# Reading the interface of a minibinder against a Knr4/Smi1-like protein

The starting design is a 73-residue minibinder that meets its target, a bacterial Knr4/Smi1-like domain-containing protein, with an N-terminal loop and two helices.

Target sequence: MNGRINDLMTRLGDKGSFTKVAPTQEMLAEVEEKLGFIVPEQFLEYLNIYSHGGIGFEILGVGFDGSISFLEETLEYREDGLPDSLLVIENCDEWLYCIDVNTGEVVSWSIDEDPRVEYACFDDYLVDRLNDAIENL

Starting binder sequence: PPRPRKLASNRERLQYLAARLFVRARAGDYKQAKRLLKQMFRVVAYSPELADLFEEIVAEIDGEGFLEPVLAQ

Predicted starting complex, target first:
Amino acid sequence: MNGRINDLMTRLGDKGSFTKVAPTQEMLAEVEEKLGFIVPEQFLEYLNIYSHGGIGFEILGVGFDGSISFLEETLEYREDGLPDSLLVIENCDEWLYCIDVNTGEVVSWSIDEDPRVEYACFDDYLVDRLNDAIENL
Amino acid sequence: PPRPRKLASNRERLQYLAARLFVRARAGDYKQAKRLLKQMFRVVAYSPELADLFEEIVAEIDGEGFLEPVLAQ
């Protein structure tokens, strides 16, 4: 795990609520079968420690009931035109944050719009989200 | 896109999702209202201390007559 993320998570302490349910190998295989790509490495590292949750924000992960929220949201929005290379990681009302699995970038996407690159990688996205959460405390 | 809404807590997130749900349901957009209800349920799943608030909100949704049409989507 990125040391900047570890430091920010430590500063958040117990204020965040995360399921901490790591995806099983069977869940990861299901993701690959249904989406056509594997979970990107930086996001998998995050999922293995924190998984679903946040503080006011909500990063999609694995629920206590074993639901795979990022898989469910990605498949749902593919019916609304989500490009096949995008993995949904957060629903922000009028847009989604997604990882583009071909580039590793984090993009914003809205129905009927082209994706827009917002971060170079998942870790940069997560650092920004954690900084915002800390500032808002 | 604009910056995401800055919510200080998962309680605020639940209340914000509920407010959006009522706007959509009053406009007859039950598909989007159902998506919002699912998101509210997920918030409670990782913040179980919010279960009482969630039950109060669901009672309000039902009391306005939206629960059945939202669930039927």
């Amino acid at each position: 795990m990125n040391g900047r993320i570890n430091d920010l998570m430590t500063r958040l302490g117990d204020k965040g609520s995360f399921t901490k349910v790591a995806p099983t190998q069977e869940m990861l295989a299901e993701v690959e079968e249904k989406l056509g790509f594997i979970v990107p490495e930086q996001f998998l590292e995050y999922l293995n420690i924190y998984s679903h949750g946040g503080i006011g924000f909500e990063i999609l992960g694995v629920g206590f009931d074993g639901s795979i929220s990022f898989l469910e949201e990605t498949l749902e929005y593919r019916e609304d035109g989500l490009p096949d290379s995008l993995l949904v990681i957060e629903n922000c009302d009028e847009w989604l944050y997604c990882i583009d699995v071909n580039t590793g970038e984090v993009v914003s996407w809205s129905i009927d719009e082209d994706p827009r690159v917002e971060y170079a990688c998942f870790d940069d996205y997560l650092v920004d989200r954690l900084n915002d959460a800390i500032e808002n405390l | 896109p604009p910056r995401p809404r800055k919510l200080a807590s998962n309680r605020e997130r639940l209340q914000y999702l509920a407010a959006r749900l009522f706007v959509r349901a009053r406009a007859g957009d039950y598909k989007q209202a159902k998506r919002l209800l699912k998101q509210m349920f997920r918030v409670v799943a990782y913040s179980p201390e919010l279960a009482d608030l969630f039950e109060e909100i669901v009672a309000e949704i039902d009391g306005e007559g939206f629960l059945e049409p939202v669930l039927a989507q």

The binder's loop lies across target W95 and the helix running from D128 to N136. Its first helix reaches the target loops around G56 and D93, while its second faces target E73, E76 and D80 and extends toward S17. Many of these contacts pair a basic binder side chain with an acidic partner.

All structures and binding effects here are model predictions, and experiments might show something different.

## 1. N10S

N10, in the binder's first helix, hydrogen bonds to the backbone of target G54 and G56. Can a serine do the same job?

The variant scores far below the starting design, which is kept. It has no reliable pose, so its contacts cannot be read. Serine may be too short to bridge the backbone groups that the asparagine amide reaches.

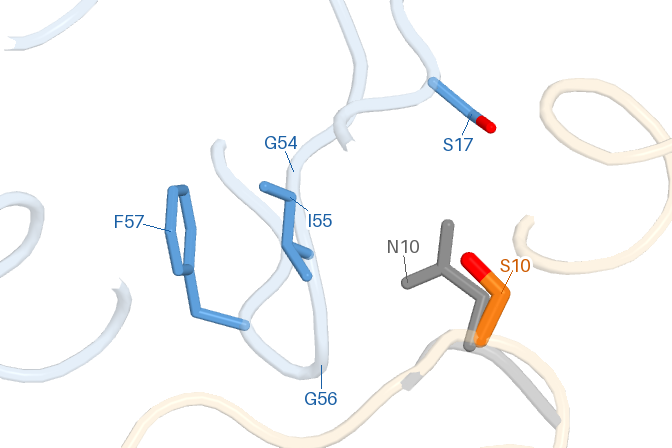
N10S near target G54, I55 and G56, with the old side chain in gray, the new one in orange and target residues in blue. In every panel, a dashed line is a polar contact in that particular model; only those that persist from model to model count as bonds in the text.

## 2. R35L

In the second helix, binder R35 rests against target E76 and Y77 and forms salt bridges with E76 and D80. What happens with an uncharged leucine?

Predicted binding is about unchanged, and R35 stays. Leucine settles against target Y77 and I111, and the pose shifts: binder R13 and L17 take up contact with target D93 as R20 lets go of it. The gains plausibly offset the lost salt bridges.

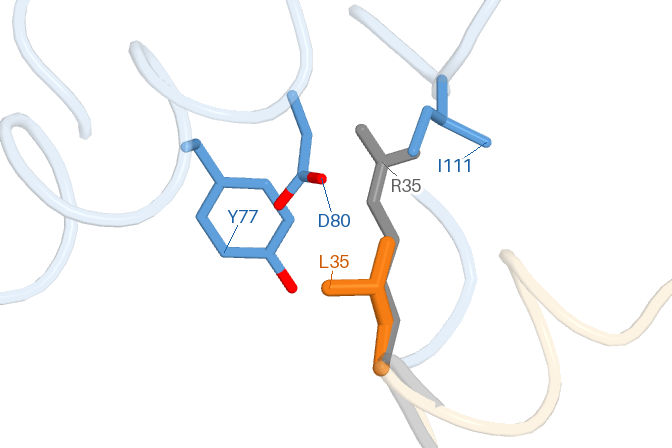
R35L with target Y77, D80 and I111.

## 3. Y46I

Binder Y46, at the end of the second helix, lies against target S17, H52, G53 and E58. How does a smaller, branched isoleucine fare?

It scores far above the start, and Y46I is carried forward. Isoleucine keeps only the contact with target S17, while binder R42 gains a salt bridge to target E72. The tyrosine ring may have been too bulky to let the helix seat well, so touching more residues need not mean fitting better.

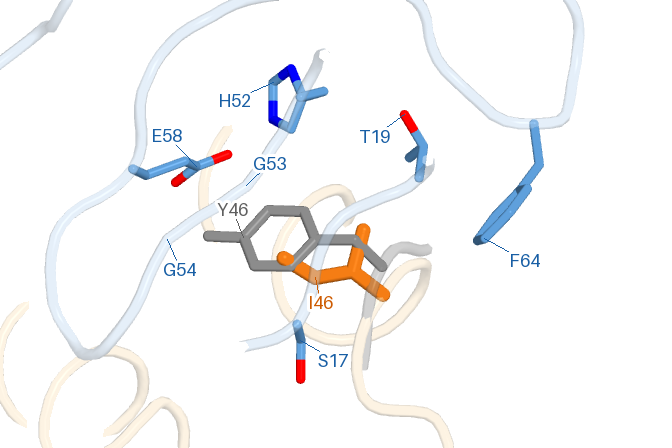
Y46I among target S17, H52, G53 and E58.

## 4. R3V and R35I

R3, in the binder's loop, pairs with target D128 and D132, much as binder R35 pairs with E76 and D80. Can branched hydrophobic residues replace both arginines?

Together they are predicted to impair binding severely, and neither is kept. No dependable pose emerges. Since leucine was tolerated at position 35, suspicion falls on the lost R3 salt bridges, though isoleucine could carry its own cost in a helix.

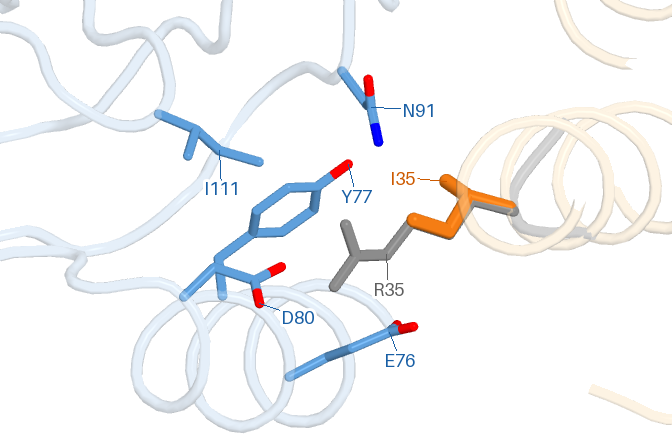
R35I near target E76, Y77 and D80.

## 5. K31E and S47D

In the best design so far, K31 of the second helix forms a salt bridge with target D80, and S47, just past that helix, grazes target S17. What if both become acidic?

This variant scores far lower and is set aside. Binder E31 has no lasting target contact, and D47 still only grazes S17. Extra negative charge probably sits poorly against an acidic target, but this pair cannot show which substitution matters more.

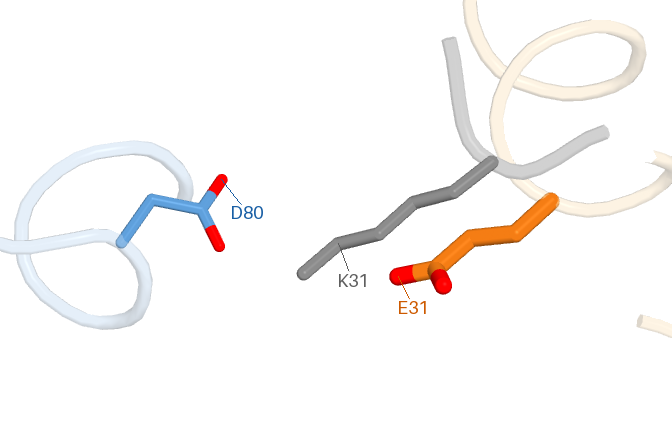
K31E with target D80.

## 6. Q39H and A45E

On the binder's second helix, Q39 leans on target N91 and A45 lightly brushes target F64. What do histidine and glutamate bring?

The pair scores below the best design so far and is dropped. H39 keeps the N91 contact and hydrogen bonds to target E73, while E45 remains at the edge of F64. Other contacts appear, although binder R35 stops packing against target E76. These changes do not clearly explain the decline.

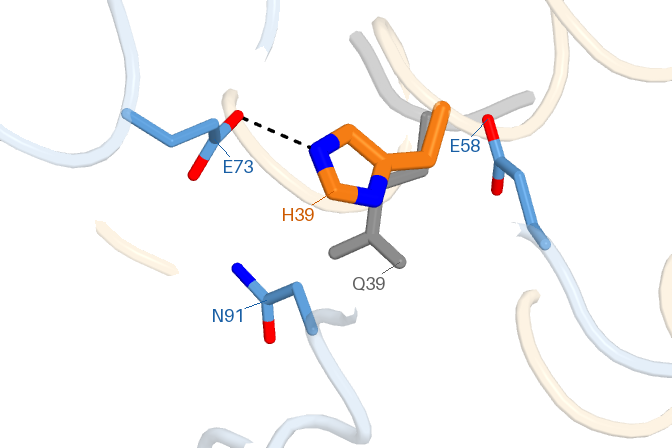
Q39H with target E58, E73 and N91.

## 7. R20E and K38I

Binder R20, in the first helix, lies against target D93 and E94 and pairs with D93. Binder K38, in the second, pairs with target E76. What follows from reversing one charge and removing the other?

Predicted binding is greatly impaired, so both original residues stay. Neither new side chain holds a steady contact. The pose shifts, and even distant binder R3 loses its salt bridges to target D128 and D132. Repulsion between E20 and the target's acidic loop is a likely cause, though it is not tested alone.

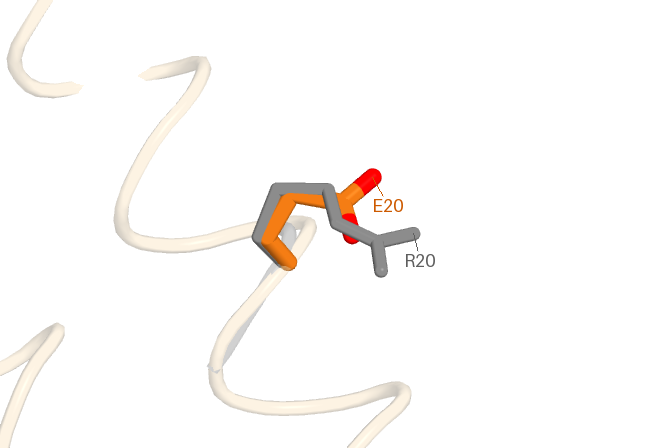
R20E, with the old binder laid onto the new pose.

## 8. L7N and R13Q

Binder L7, in the loop, and R13, in the first helix, both cover target G56, and R13 also packs and pairs with target E58. Would neutral amides serve here?

The variant falls far below the best design so far and is discarded. It cannot be placed on the target with confidence. Glycine leaves the backbone exposed for packing, and these polar replacements may cover it poorly, but their separate effects are unknown.

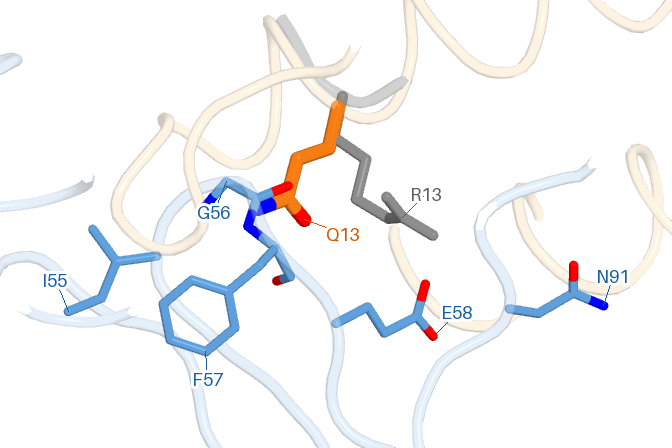
R13Q near target G56, F57 and E58.

## 9. R24K and Q39K

R24, in the binder's first helix, now forms a salt bridge with target D93, while binder Q39 touches target N91. How does lysine do at both positions?

The combination is predicted to impair binding and is not retained. K24 makes no stable contact, whereas K39 packs and hydrogen bonds with N91 and pairs with D93. Binder R13 also loses its packing against target E58. Handing the D93 salt bridge to another position appears not to be an even trade.

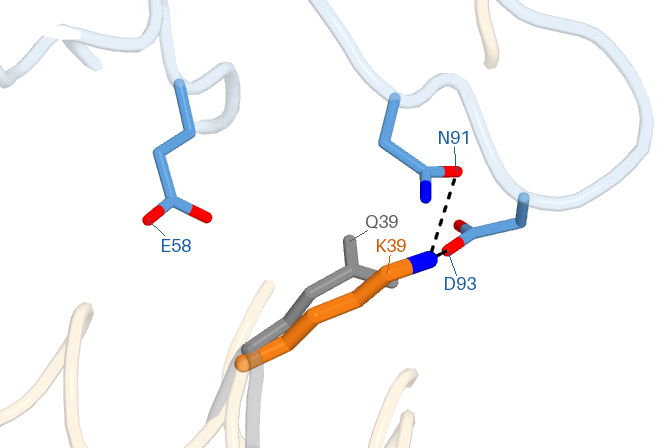
Q39K with target E58, N91 and D93.

## 10. Q39K

What if binder Q39, resting on target N91, becomes lysine while R24 stays in place?

Alone, the substitution scores far below the best design so far, and glutamine remains. Lysine again adds a hydrogen bond to target N91 and a salt bridge to D93, so the contacts do not account for the loss. The result does suggest that Q39K was enough to lower the previous variant.

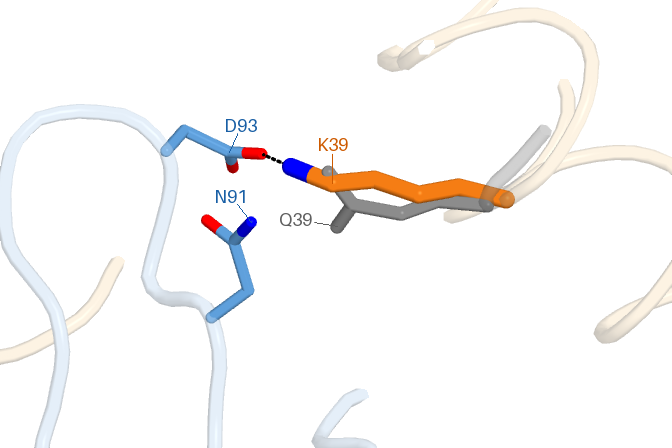
Q39K with target N91 and D93.

## 11. R13Y

Binder R13 stretches over target G56 and E58 and forms a salt bridge with the latter. What does an aromatic tyrosine do in its place?

It is predicted to improve binding, and R13Y joins Y46I. The ring covers target G56, F57 and E58, with a hydrogen bond to E58. Binder K6 and L7 also gain backbone hydrogen bonds to target N136. A flat ring probably fits this stretch of target loop better than a flexible, charged chain.

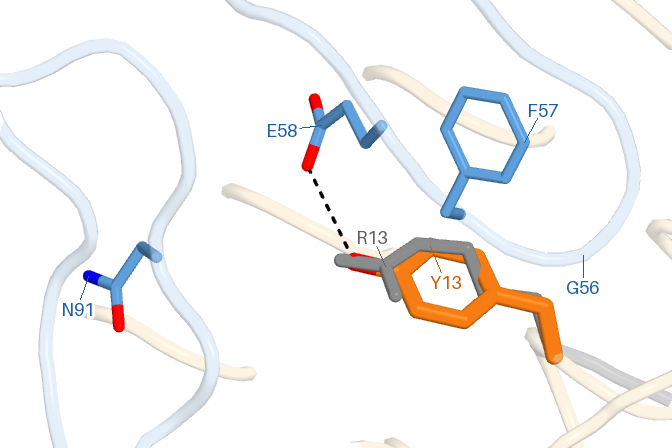
R13Y with target G56, F57 and E58.

## 12. R5P and Y13F

R5, in the binder's loop, has no regular partner on the target, while Y13 covers target G56 to E58 and hydrogen bonds to E58. What comes of adding a proline and removing the tyrosine hydroxyl?

The variant scores above the best design so far, and both substitutions are carried forward. F13 keeps the ring's packing without the hydrogen bond. P5 only skims target R129, but binder P1 now rests on target W95 and S108. Proline may stiffen the loop in a useful shape, and the hydroxyl seems dispensable, although neither change can be credited alone.

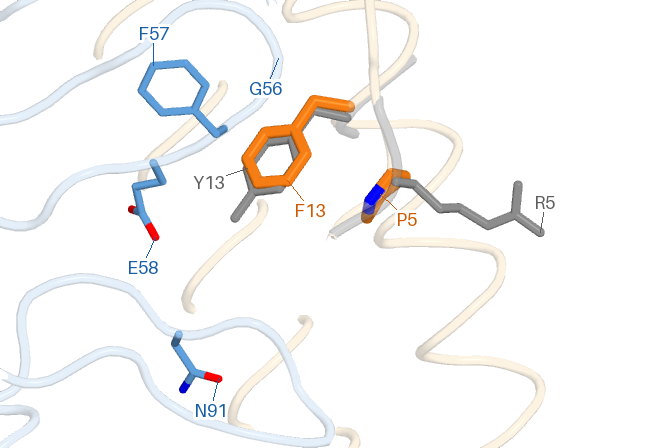
Y13F, made together with R5P, with target G56, F57 and E58.

## 13. K38G

Binder K38 forms a salt bridge with target E76. What happens when its side chain is removed altogether?

The variant scores about level with the best design so far, which keeps its lysine. Glycine makes no steady contact. The salt bridge seems to add little, perhaps because binder R35 also engages target E76.

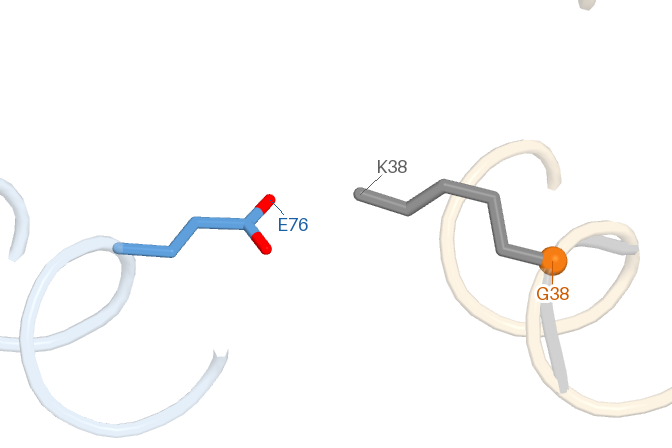
K38G with target E76.

## 14. P1M and F13W

Binder P1 sits against target W95, S108 and E118, and binder F13 against G56, F57 and E58. How do larger side chains fare at both sites?

They are predicted to impair binding, and neither is adopted. M1 makes only glancing contact with target R116 and E118. W13 keeps the ring contacts, reaches target C92 and hydrogen bonds to E58, while binder R42 loses its packing on E58. The cost could lie in a looser N-terminus, crowding by tryptophan, or both.

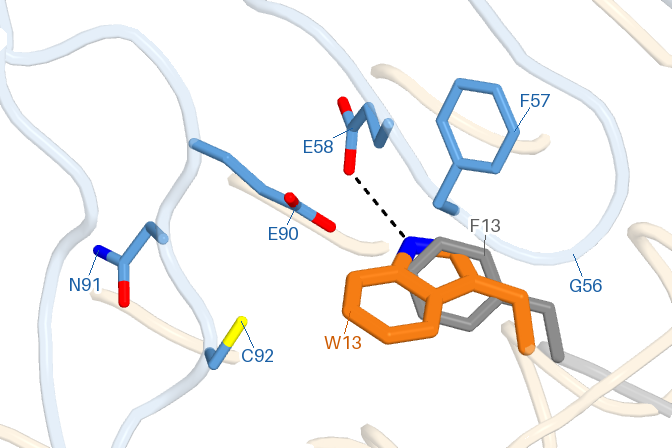
F13W with target G56, F57, E58 and C92.

## 15. K6R

K6, in the binder's loop, touches target D132, pairs with E135 and makes a backbone hydrogen bond to N136. Does arginine behave differently?

Predicted binding hardly moves, and K6 stays. Arginine adds a salt bridge to target D132, but the hydrogen bond to N136 disappears. Either basic residue appears to suit this acidic helix.

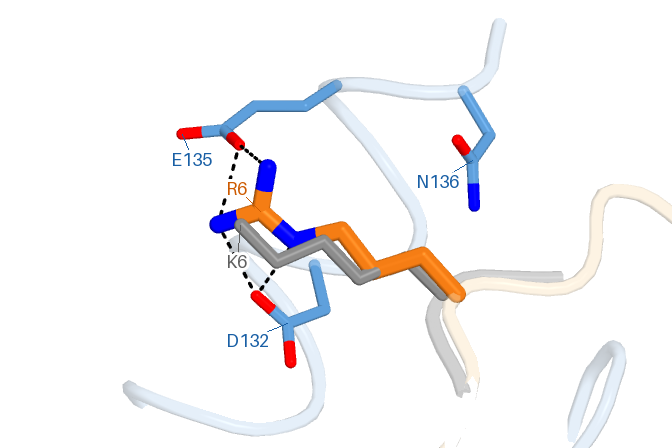
K6R with target D132, E135 and N136.

## 16. F13S

Binder F13 lies across target G56, F57 and E58. Can a small, polar serine take over?

Serine scores below phenylalanine, which is retained. It scarcely reaches target G56, and nearby binder N10 trades its hydrogen bonds to the G54 and G56 backbone for one to target S17. The ring therefore seems both to supply packing and to help hold N10 in position.

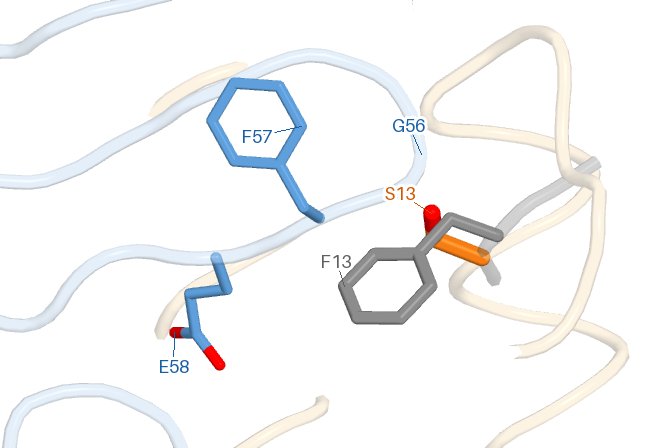
F13S with target G56, F57 and E58.

## 17. K31E

Binder K31 still pairs with target D80. What does reversing its charge do when S47 is left alone?

The result is essentially a tie, and the best design so far stands. E31 sits near the like charge of target D80, while binder R35 gains a hydrogen bond to target Y77. This points to S47D, or the combination, as the problem in variant 5, although the surrounding design has changed since then.

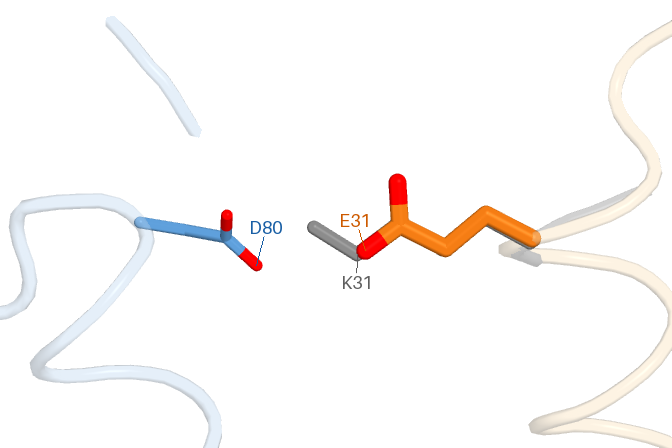
K31E beside target D80.

## 18. P2G and A45M

Binder P2 rests on target W95, and binder A45 just reaches target F64. What is the effect of a flexible glycine and a longer methionine?

Predicted binding stays about the same, so neither is kept. G2 has only faint contact with target W95 and Y97, and binder P1 loses target E118, but M45 packs against target G63 and F64. A loss and a gain may cancel, or both may be small.

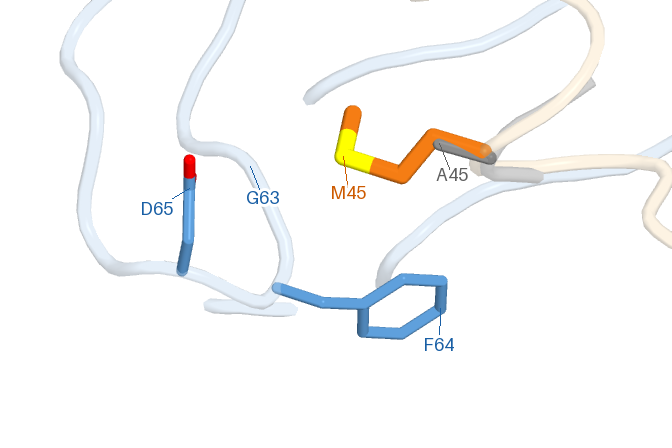
A45M with target G63, F64 and D65.

## The final design and what the target favors

The best design overall is variant 12, which differs from the start by R5P, R13F and Y46I. It scores far above the starting design, and its interface is predicted with confidence.

Final binder sequence: PPRPPKLASNREFLQYLAARLFVRARAGDYKQAKRLLKQMFRVVAISPELADLFEEIVAEIDGEGFLEPVLAQ

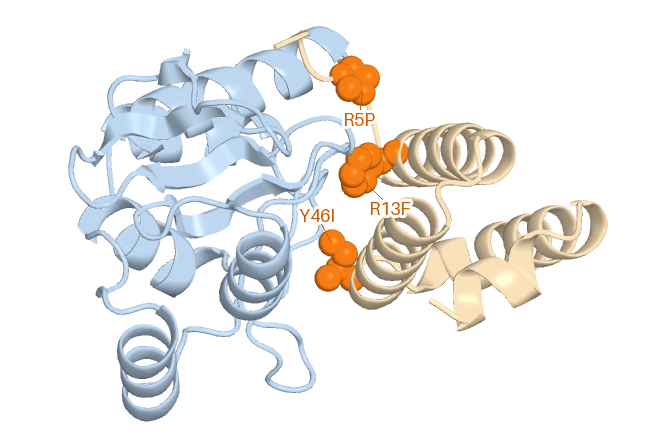
The whole final complex, with the target in pale blue, the binder in pale orange and the side chains that differ from the start as orange spheres.

The predictions favor a close fit to the target's glycine-rich loop. That means asparagine at binder position 10 to hydrogen bond with the backbone, phenylalanine or tyrosine at 13 to cover target G56 to E58, and a compact isoleucine in preference to tyrosine at 46. A proline-rich binder N-terminus along target W95 also appears favorable, as does keeping L7, though both rest on paired substitutions.

Around this core, the predictions favor basic side chains facing the target's acidic patches. Binder R3, opposite D128 and D132, and binder R20, opposite D93 and E94, look the most worth preserving, again on paired evidence. The charges at binder positions 31, 35 and 38 can each be given up with little predicted effect, and position 6 accepts lysine or arginine.

The predictions disfavor serine at binder position 10 or 13, lysine in place of Q39, and the combinations that put an acid at 20, 45 or 47. On this target, an added salt bridge does not by itself mean better predicted binding.